# Substitutions in a minibinder against the probable sigma factor FecI

The target is the probable RNA polymerase sigma factor FecI from Bacteroidota.

Target sequence: MEHIRPIKSSDQKSFNSVYEMYHGQIYGFVLKRTQSDYIAQEVTQLTFIKLWNQREKLNEELSILIQLFGMARQVMIDLLRKEAIRFKHEGQTAATPFTDSLIRSIESKDLLQMMERDIQNMPRMRRKVFELSRKDELSHKEIAALFSISTKTVEQHITKALLQLKQHLYSIML

Starting binder sequence: MTKEERKEKIEEEIDKIQKAIVSLFYRLMEVRKQGNSPSAKREKKSIIMAILQLSLELEEVLSQ

Co-folded model of the target and the binder:
Amino acid sequence: MEHIRPIKSSDQKSFNSVYEMYHGQIYGFVLKRTQSDYIAQEVTQLTFIKLWNQREKLNEELSILIQLFGMARQVMIDLLRKEAIRFKHEGQTAATPFTDSLIRSIESKDLLQMMERDIQNMPRMRRKVFELSRKDELSHKEIAALFSISTKTVEQHITKALLQLKQHLYSIML
Amino acid sequence: MTKEERKEKIEEEIDKIQKAIVSLFYRLMEVRKQGNSPSAKREKKSIIMAILQLSLELEEVLSQ
């Protein structure tokens, strides 16, 4: 909070202090979500460039860290969309350091077998909802009706199931 | 667009994105059974990138 007004007034010393204070947390936030050192470095740099370029729009009533996470999230989404488009247009035979490392780790640790076990060991309702959502035959509304639960509950079951499976991807990168 | 129509569109988009991610996880496990041919490696990379991209899109939609 104490740095926001000076930063809005183009004080580079206050900006540098905010960078030193928070760049590690922004990097860690992006790394945890993407499991990519490349993307985490790029998003961190672009986030602080965005902070400086948009400094006059900072909200003095919100913490600088909350506003930094919002900027980082948007930068991360934009960069990952660009990477996905580039990968697809380069013929899908092109390797990137990120995807090559992830593939090699999956193969060496048999993590896909662990994902399969995780599905079978889920709480019963979560597993049934997750398995039914696999096929494009039933909407969330139809699954909800089948089990006499709300569509929000179906969404939450799938969210929890996906988080558990995505953690195997994350653990490879750590 | 009415408030109810916007809410329903958001719910349909969440449904679509979540089902796509689920399907990609199952496809990823199925491609593992095909071994490590160059085509299987390319498909694994594509599936993983799609999972990560759709997961970020889902966060964006959920924040609305």
């Amino acid at each position: 909070m104490e740095h926001i007004r000076p930063i809005k007034s183009s004080d580079q010393k206050s900006f540098n202090s905010v960078y030193e204070m928070y760049h590690g947390q922004i990097y860690g936030f992006v790394l945890k979500r993407t499991q990519s050192d490349y993307i985490a470095q790029e998003v961190t740099q672009l986030t602080f460039i965005k902070l400086w370029n948009q400094r006059e729009k900072l909200n003095e009533e919100l913490s600088i860290l909350i506003q930094l996470f919002g900027m980082a999230r948007q930068v991360m989404i934009d960069l990952l969309r660009k990477e996905a488009i580039r990968f697809k247009h380069e013929g899908q035979t092109a390797a990137t350091p990120f995807t090559d490392s992830l593939i090699r780790s999956i193969e060496s640790k048999d993590l896909l077998q662990m994902m399969e076990r995780d599905i079978q060991n889920m709480p019963r309702m979560r597993r049934k909802v997750f398995e039914l959502s696999r096929k494009d035959e039933l909407s969330h509304k139809e699954i909800a009706a089948l089990f006499s639960i709300s569509t929000k509950t179906v969404e939450q079951h799938i969210t929890k199931a996906l988080l558990q499976l995505k953690q195997h991807l994350y653990s490879i990168m750590l | 667009m009415t408030k109810e129509e916007r809410k329903e569109k958001i719910e349909e988009e969440i449904d679509k994105i979540q089902k796509a991610i689920v399907s990609l996880f199952y496809r990823l496990m199925e491609v593992r059974k095909q071994g490590n041919s160059p085509s299987a490696k390319r498909e694994k990379k594509s599936i993983i990138m799609a999972i990560l991209q759709l997961s970020l899109e889902l966060e964006e939609v959920l924040s609305q």

Every structure and binding outcome here comes from computational prediction rather than measurement.

## 1. Y26L/Q53A

In the starting binder, Tyr26 on helix 1 rests against target Phe130 and Arg134, while Gln53 on helix 2 meets target Arg81. The candidate is expected to reduce affinity. Ala53 moves to target Leu80, and Leu26 keeps only Arg134, so losing the aromatic contact with Phe130 may contribute.

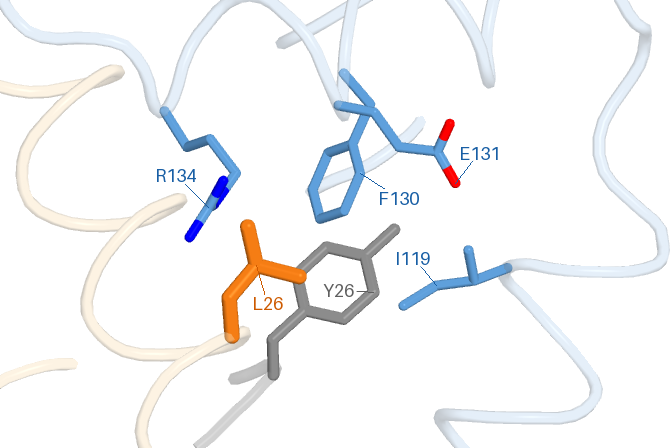
Y26L near target Phe130 and Arg134, with the old side chain gray, the new one orange and target residues blue. Throughout, dashed lines are the polar contacts of just the one model drawn; the text goes by what most predictions agree on, which may be fewer bonds.

## 2. K45L/Q53A

Binder Lys45, on helix 2, touches target Phe87 and Ile103 and pairs with Asp100; Gln53 meets target Arg81. These substitutions are expected to enhance affinity greatly, giving a new running best. Leu45 trades the salt bridge for target Leu102, and Ala53 again reaches Leu80. Leucine probably suits its hydrophobic surroundings better than lysine, although neither substitution is tested alone.

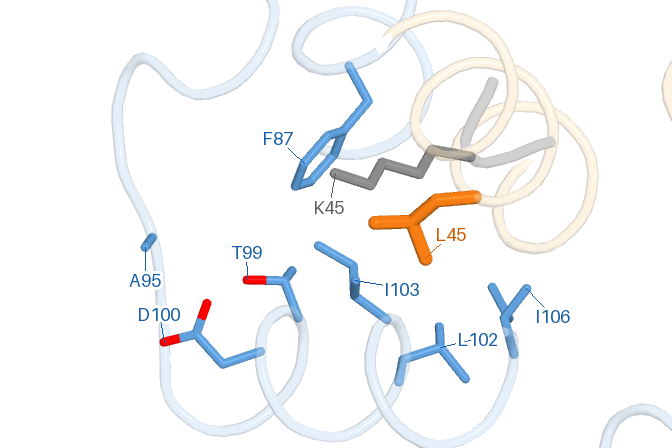
K45L among target Phe87, Asp100, Leu102 and Ile103.

## 3. I21A/V22M

On helix 1, Ile21 contacts target Leu162, and Val22 contacts target Phe130 and Arg134. The pair is predicted to be very harmful. Ala21 has no stable partner, Met22 touches Phe130 and Leu162, and the binder shifts, losing contacts earlier in the helix. Shortening one side chain while lengthening its neighbor may unseat it.

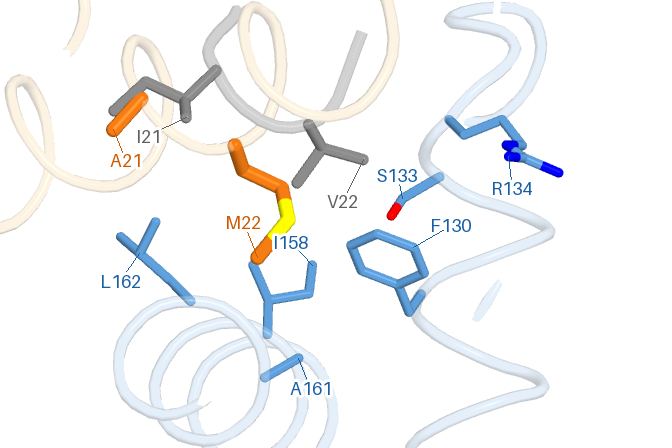
I21A/V22M beside target Phe130, Arg134 and Leu162.

## 4. I21M/A50E

Binder Ile21 lies against target Leu162, whereas Ala50 on helix 2 only grazes target Ala84. Predicted to be helpful, both substitutions join the running best. Met21 retains Leu162, and Glu50 forms a salt bridge with target Arg81. The benefit could come from that charge pairing, methionine's flexible fit, or both.

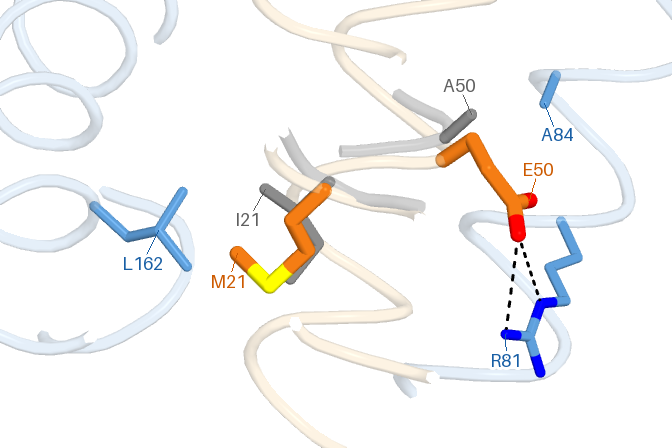
I21M/A50E with target Arg81, Ala84 and Leu162.

## 5. I14H/V22I

Ile14 on helix 1 touches target Glu155, and Val22 sits against target Phe130, Ser133 and Arg134. This combination is expected to reduce affinity. His14 adds a hydrogen bond to Glu155, and Ile22 additionally reaches target Ile158, so the contacts do not explain the decline.

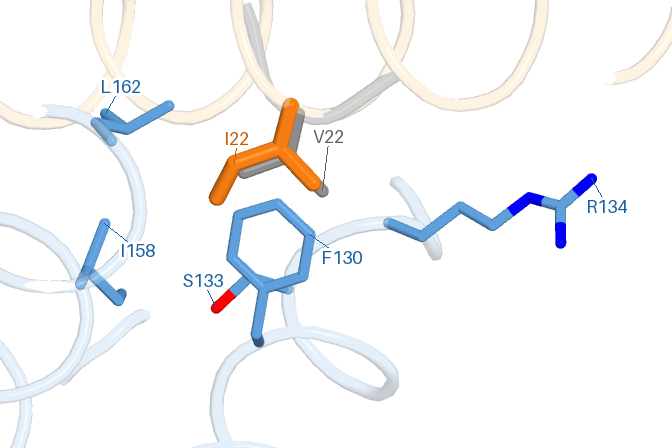
V22I near target Phe130, Ser133, Arg134 and Ile158.

## 6. L45N/L52R

On helix 2, Leu45 nestles among target Phe87, Leu102, Ile103 and Ile106, while Leu52 meets target Leu80 and Met173. Replacing both is expected to reduce affinity sharply. Asn45 keeps only Phe87, and Arg52 lies against Leu80 and Leu102. Burying polar or charged groups on this nonpolar surface is probably costly.

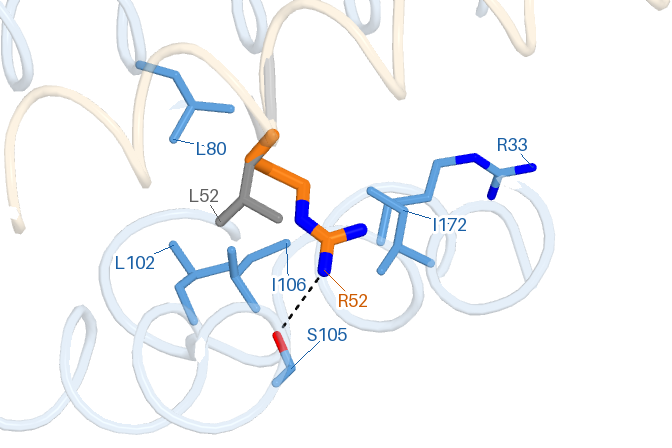
L52R near target Leu80 and Leu102, with the old binder overlaid on the new pose.

## 7. M29P/S46E

Met29 on helix 1 contacts target Leu112, Met115, Glu116 and Ile119; Ser46 on helix 2 hydrogen-bonds to the backbone of target Ala84. The candidate is predicted to be strongly harmful. Pro29 merely brushes Leu112, and Glu46 leaves Ala84 for target Lys88. Beyond these losses, proline lacks a backbone amide hydrogen and may distort the helix.

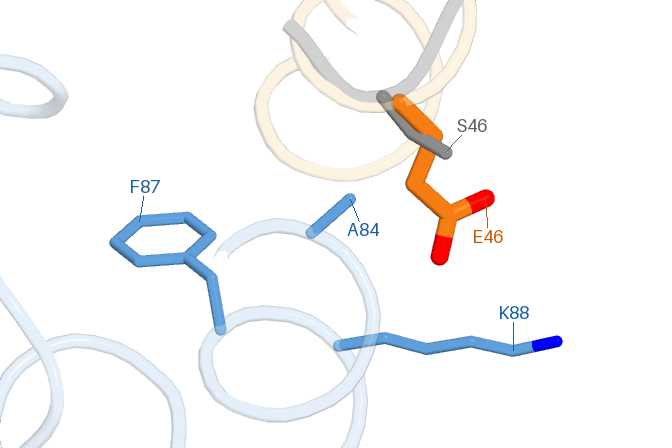
S46E beside target Ala84, Phe87 and Lys88.

## 8. I48V/E59Q

Along helix 2, Ile48 touches target Leu169, and Glu59 forms salt bridges with target Arg33 and Arg73. A large reduction in affinity is expected. Val48 contacts target Leu102 and Ile106 instead, while neutral Gln59 hardly engages the arginines. Lost charge pairing and rearranged packing are both plausible causes.

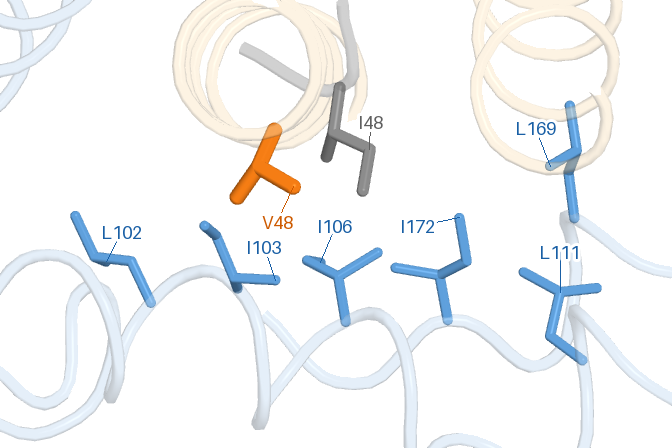
I48V among target Leu102, Ile106 and Leu169.

## 9. I51V/E57Q

Also on helix 2, Ile51 contacts target Leu169, while Glu57 touches target Ile77 and pairs with Arg81. The substitutions are predicted to be harmless but bring no clear gain and are not kept. Val51 retains Leu169; Gln57 retains Ile77 and hydrogen-bonds to Arg81, which may compensate for the salt bridge.

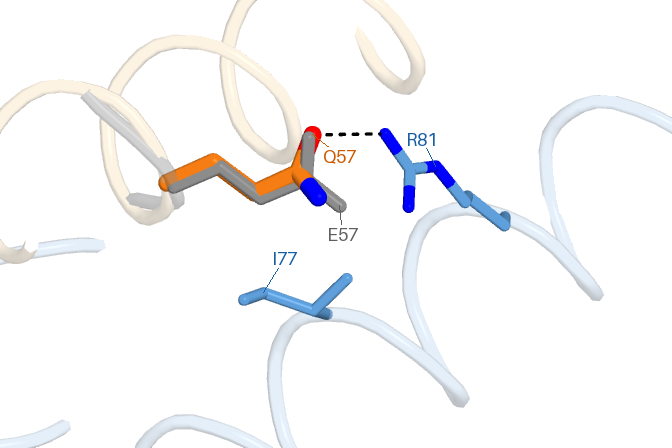
E57Q with target Ile77 and Arg81.

## 10. F25L/S46Q

Phe25 on helix 1 sits among target Met115, Leu162, Leu165, Lys166 and Leu169, and Ser46 bonds to the target backbone at Ala84. The change is expected to reduce affinity. Leu25 keeps Met115 but otherwise turns to target Leu111 and Ile172. Gln46 touches target Ala84 and Lys88 without the hydrogen bond. That loss may matter, as may leucine's poorer filling of the ring's site.

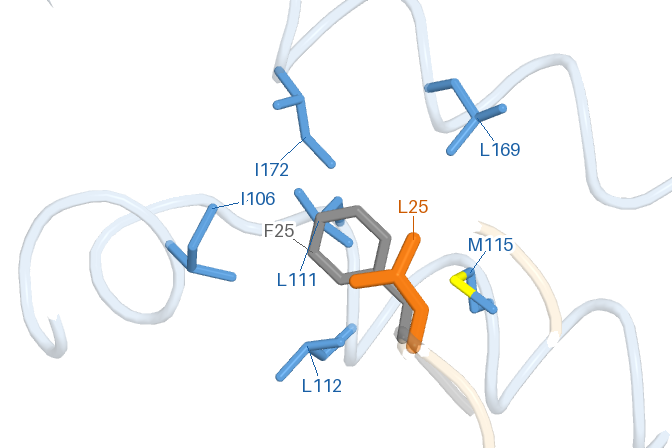
F25L near target Leu111, Met115 and Ile172, with the old binder overlaid on the new pose.

## 11. D15R/E60K

Asp15 on helix 1 hydrogen-bonds to the backbone of target His140, and Glu60 on helix 2 lies against target Arg73. Reversing both charges is predicted to be harmful. Arg15 touches His140 without the bond, and Lys60 only skims target Arg73 and Gln74. Arginine likely cannot replace aspartate as an acceptor, and Arg73 may repel lysine.

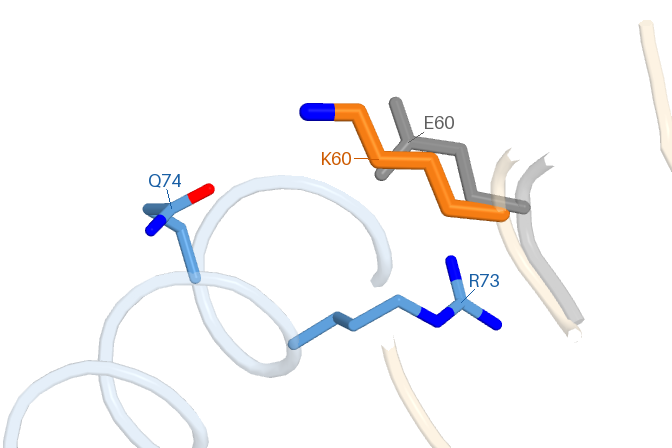
E60K beside target Arg73 and Gln74.

## 12. R42I/L52Y

On helix 2, Arg42 touches target Phe87 and bonds to the Gly91 backbone; Leu52 contacts target Leu80 and Met173. This candidate is expected to reduce affinity greatly. Ile42 meets target Phe87 and Lys88 without that bond. Tyr52 exchanges Met173 for target Tyr170 and bonds to the Leu169 backbone. Binder Ser46 and Met49 also lose contacts, suggesting that the pair disturbs nearby packing.

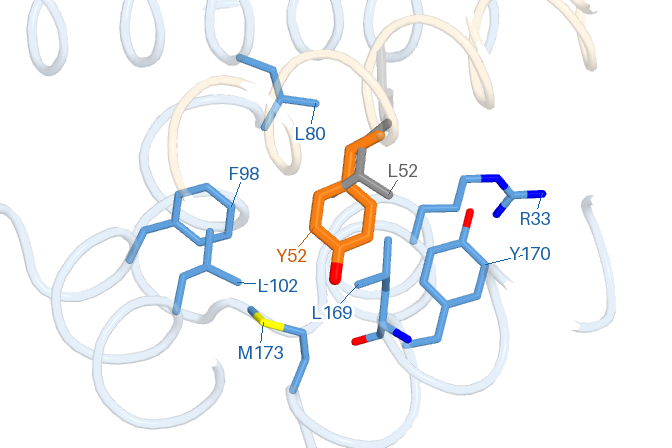
L52Y among target Leu80, Leu169, Tyr170 and Met173.

## 13. D15E/M49F

Binder Asp15 bonds to the target backbone at His140, while Met49 on helix 2 contacts target Leu80, Glu83, Ala84, Phe87, Phe98 and Met173. The pair is expected to enhance affinity and enters the running best. Glu15 preserves the bond, and Phe49 keeps methionine's partners while adding target Leu102. The ring may fill this partly aromatic pocket better, though Glu15 could contribute too.

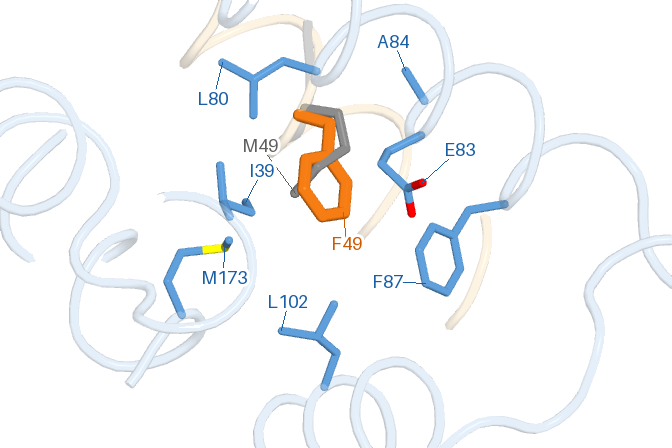
M49F among target Leu80, Phe87, Leu102 and Met173.

## 14. Q18R/L45F

Gln18 on helix 1 touches target His140, Ile158 and Leu162 and hydrogen-bonds to Thr159 and the Glu155 backbone. Binder Leu45 occupies the target patch around Phe87 and Leu102. Enlarging both is predicted to be very harmful. Arg18 loses His140 and the Glu155 bond, and Phe45 loses Leu102, so either site may tolerate extra bulk poorly.

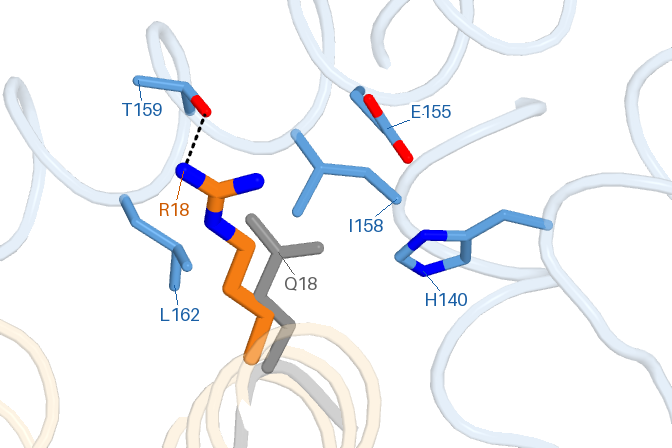
Q18R near target His140, Glu155 and Thr159.

## 15. F25M/E59D

Binder Phe25 fills the site lined by target Met115, Leu162 and Leu169, and Glu59 pairs with target Arg33 and Arg73. Affinity is expected to stay about the same, and the running best stands. Met25 keeps all the ring's partners, probably through its length and flexibility. Asp59 loses the salt bridges, but its charge may preserve some attraction.

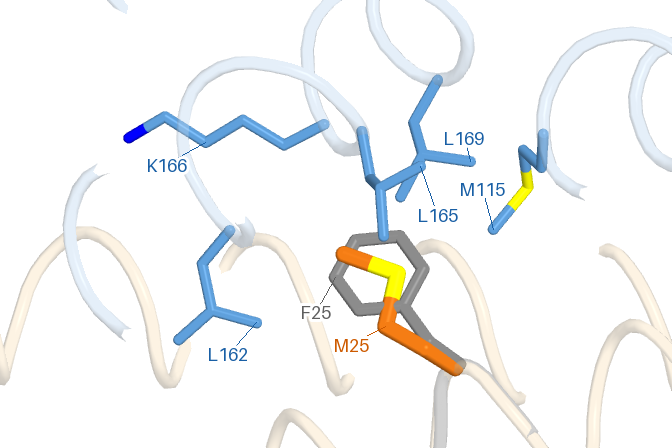
F25M among target Met115, Leu162, Leu165 and Leu169.

## 16. K19M/K44I

Lys19 on helix 1 hydrogen-bonds to the target backbone at Ser133, Lys135 and Leu138; Lys44 on helix 2 touches target Ile106. Removing these lysines is predicted to be harmful. Met19 touches only target His140, and Ile44 has no lasting contact. Methionine's inability to donate those bonds is a likely factor.

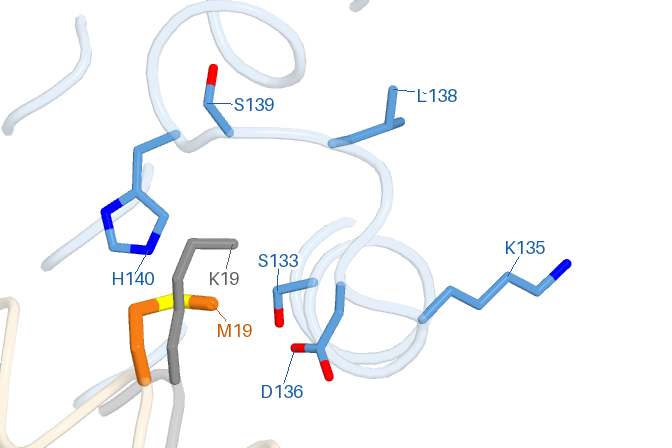
K19M beside target Ser133, Lys135, Leu138 and His140.

## 17. K44D/F49V

Binder Lys44 contacts target Ile106, and Phe49 fills the pocket around target Leu80 and Phe87. The substitutions are expected to reduce affinity severely. Asp44 finds no stable partner, and Val49 retains only target Leu80, Ala84 and Phe98. The binder shifts and Glu15 loses target His140, perhaps because an underfilled pocket anchors it less well.

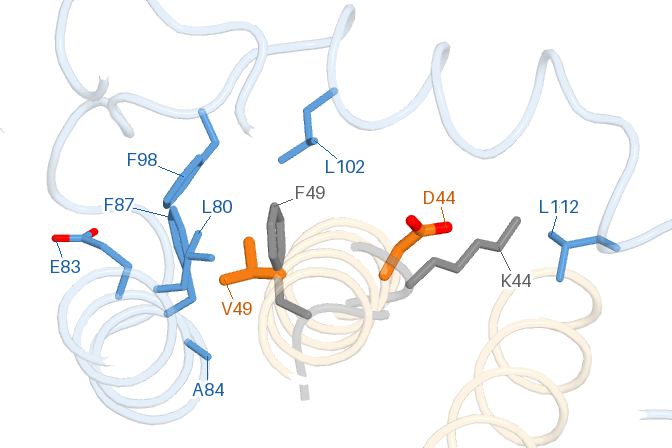
K44D/F49V with target Leu80, Ala84, Phe87 and Phe98.

## The best design and what the target favors

Candidate 13 is best overall, carrying D15E/I21M/K45L/M49F/A50E/Q53A. Its interface is modelled with confidence, and its predicted binding is far better than that of the start.

Final binder sequence: MTKEERKEKIEEEIEKIQKAMVSLFYRLMEVRKQGNSPSAKREKLSIIFEILALSLELEEVLSQ

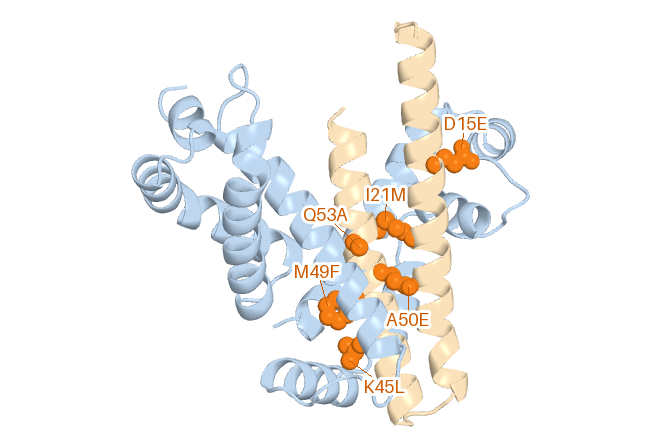
The final complex, with the target pale blue, the binder pale orange and side chains that differ from the start as orange spheres.

Because substitutions come in pairs, individual preferences are inferences. The predictions favor a hydrophobic face across both binder helices. On helix 2, this means leucine at 45 and 52, isoleucine at 48 and phenylalanine at 49. On helix 1, it means methionine at 21 and 29, valine at 22, phenylalanine or methionine at 25, and tyrosine at 26.

Around that face, they favor an acidic residue at 15, glutamine at 18, lysine at 19 and serine at 46, all bonding to the target backbone, plus negative charge at 59 and 60 near target Arg33 and Arg73. They disfavor polar or aromatic replacements at 45 and 52, small side chains at 21 and 49, proline within helix 1, and charge reversal at 15 and 60.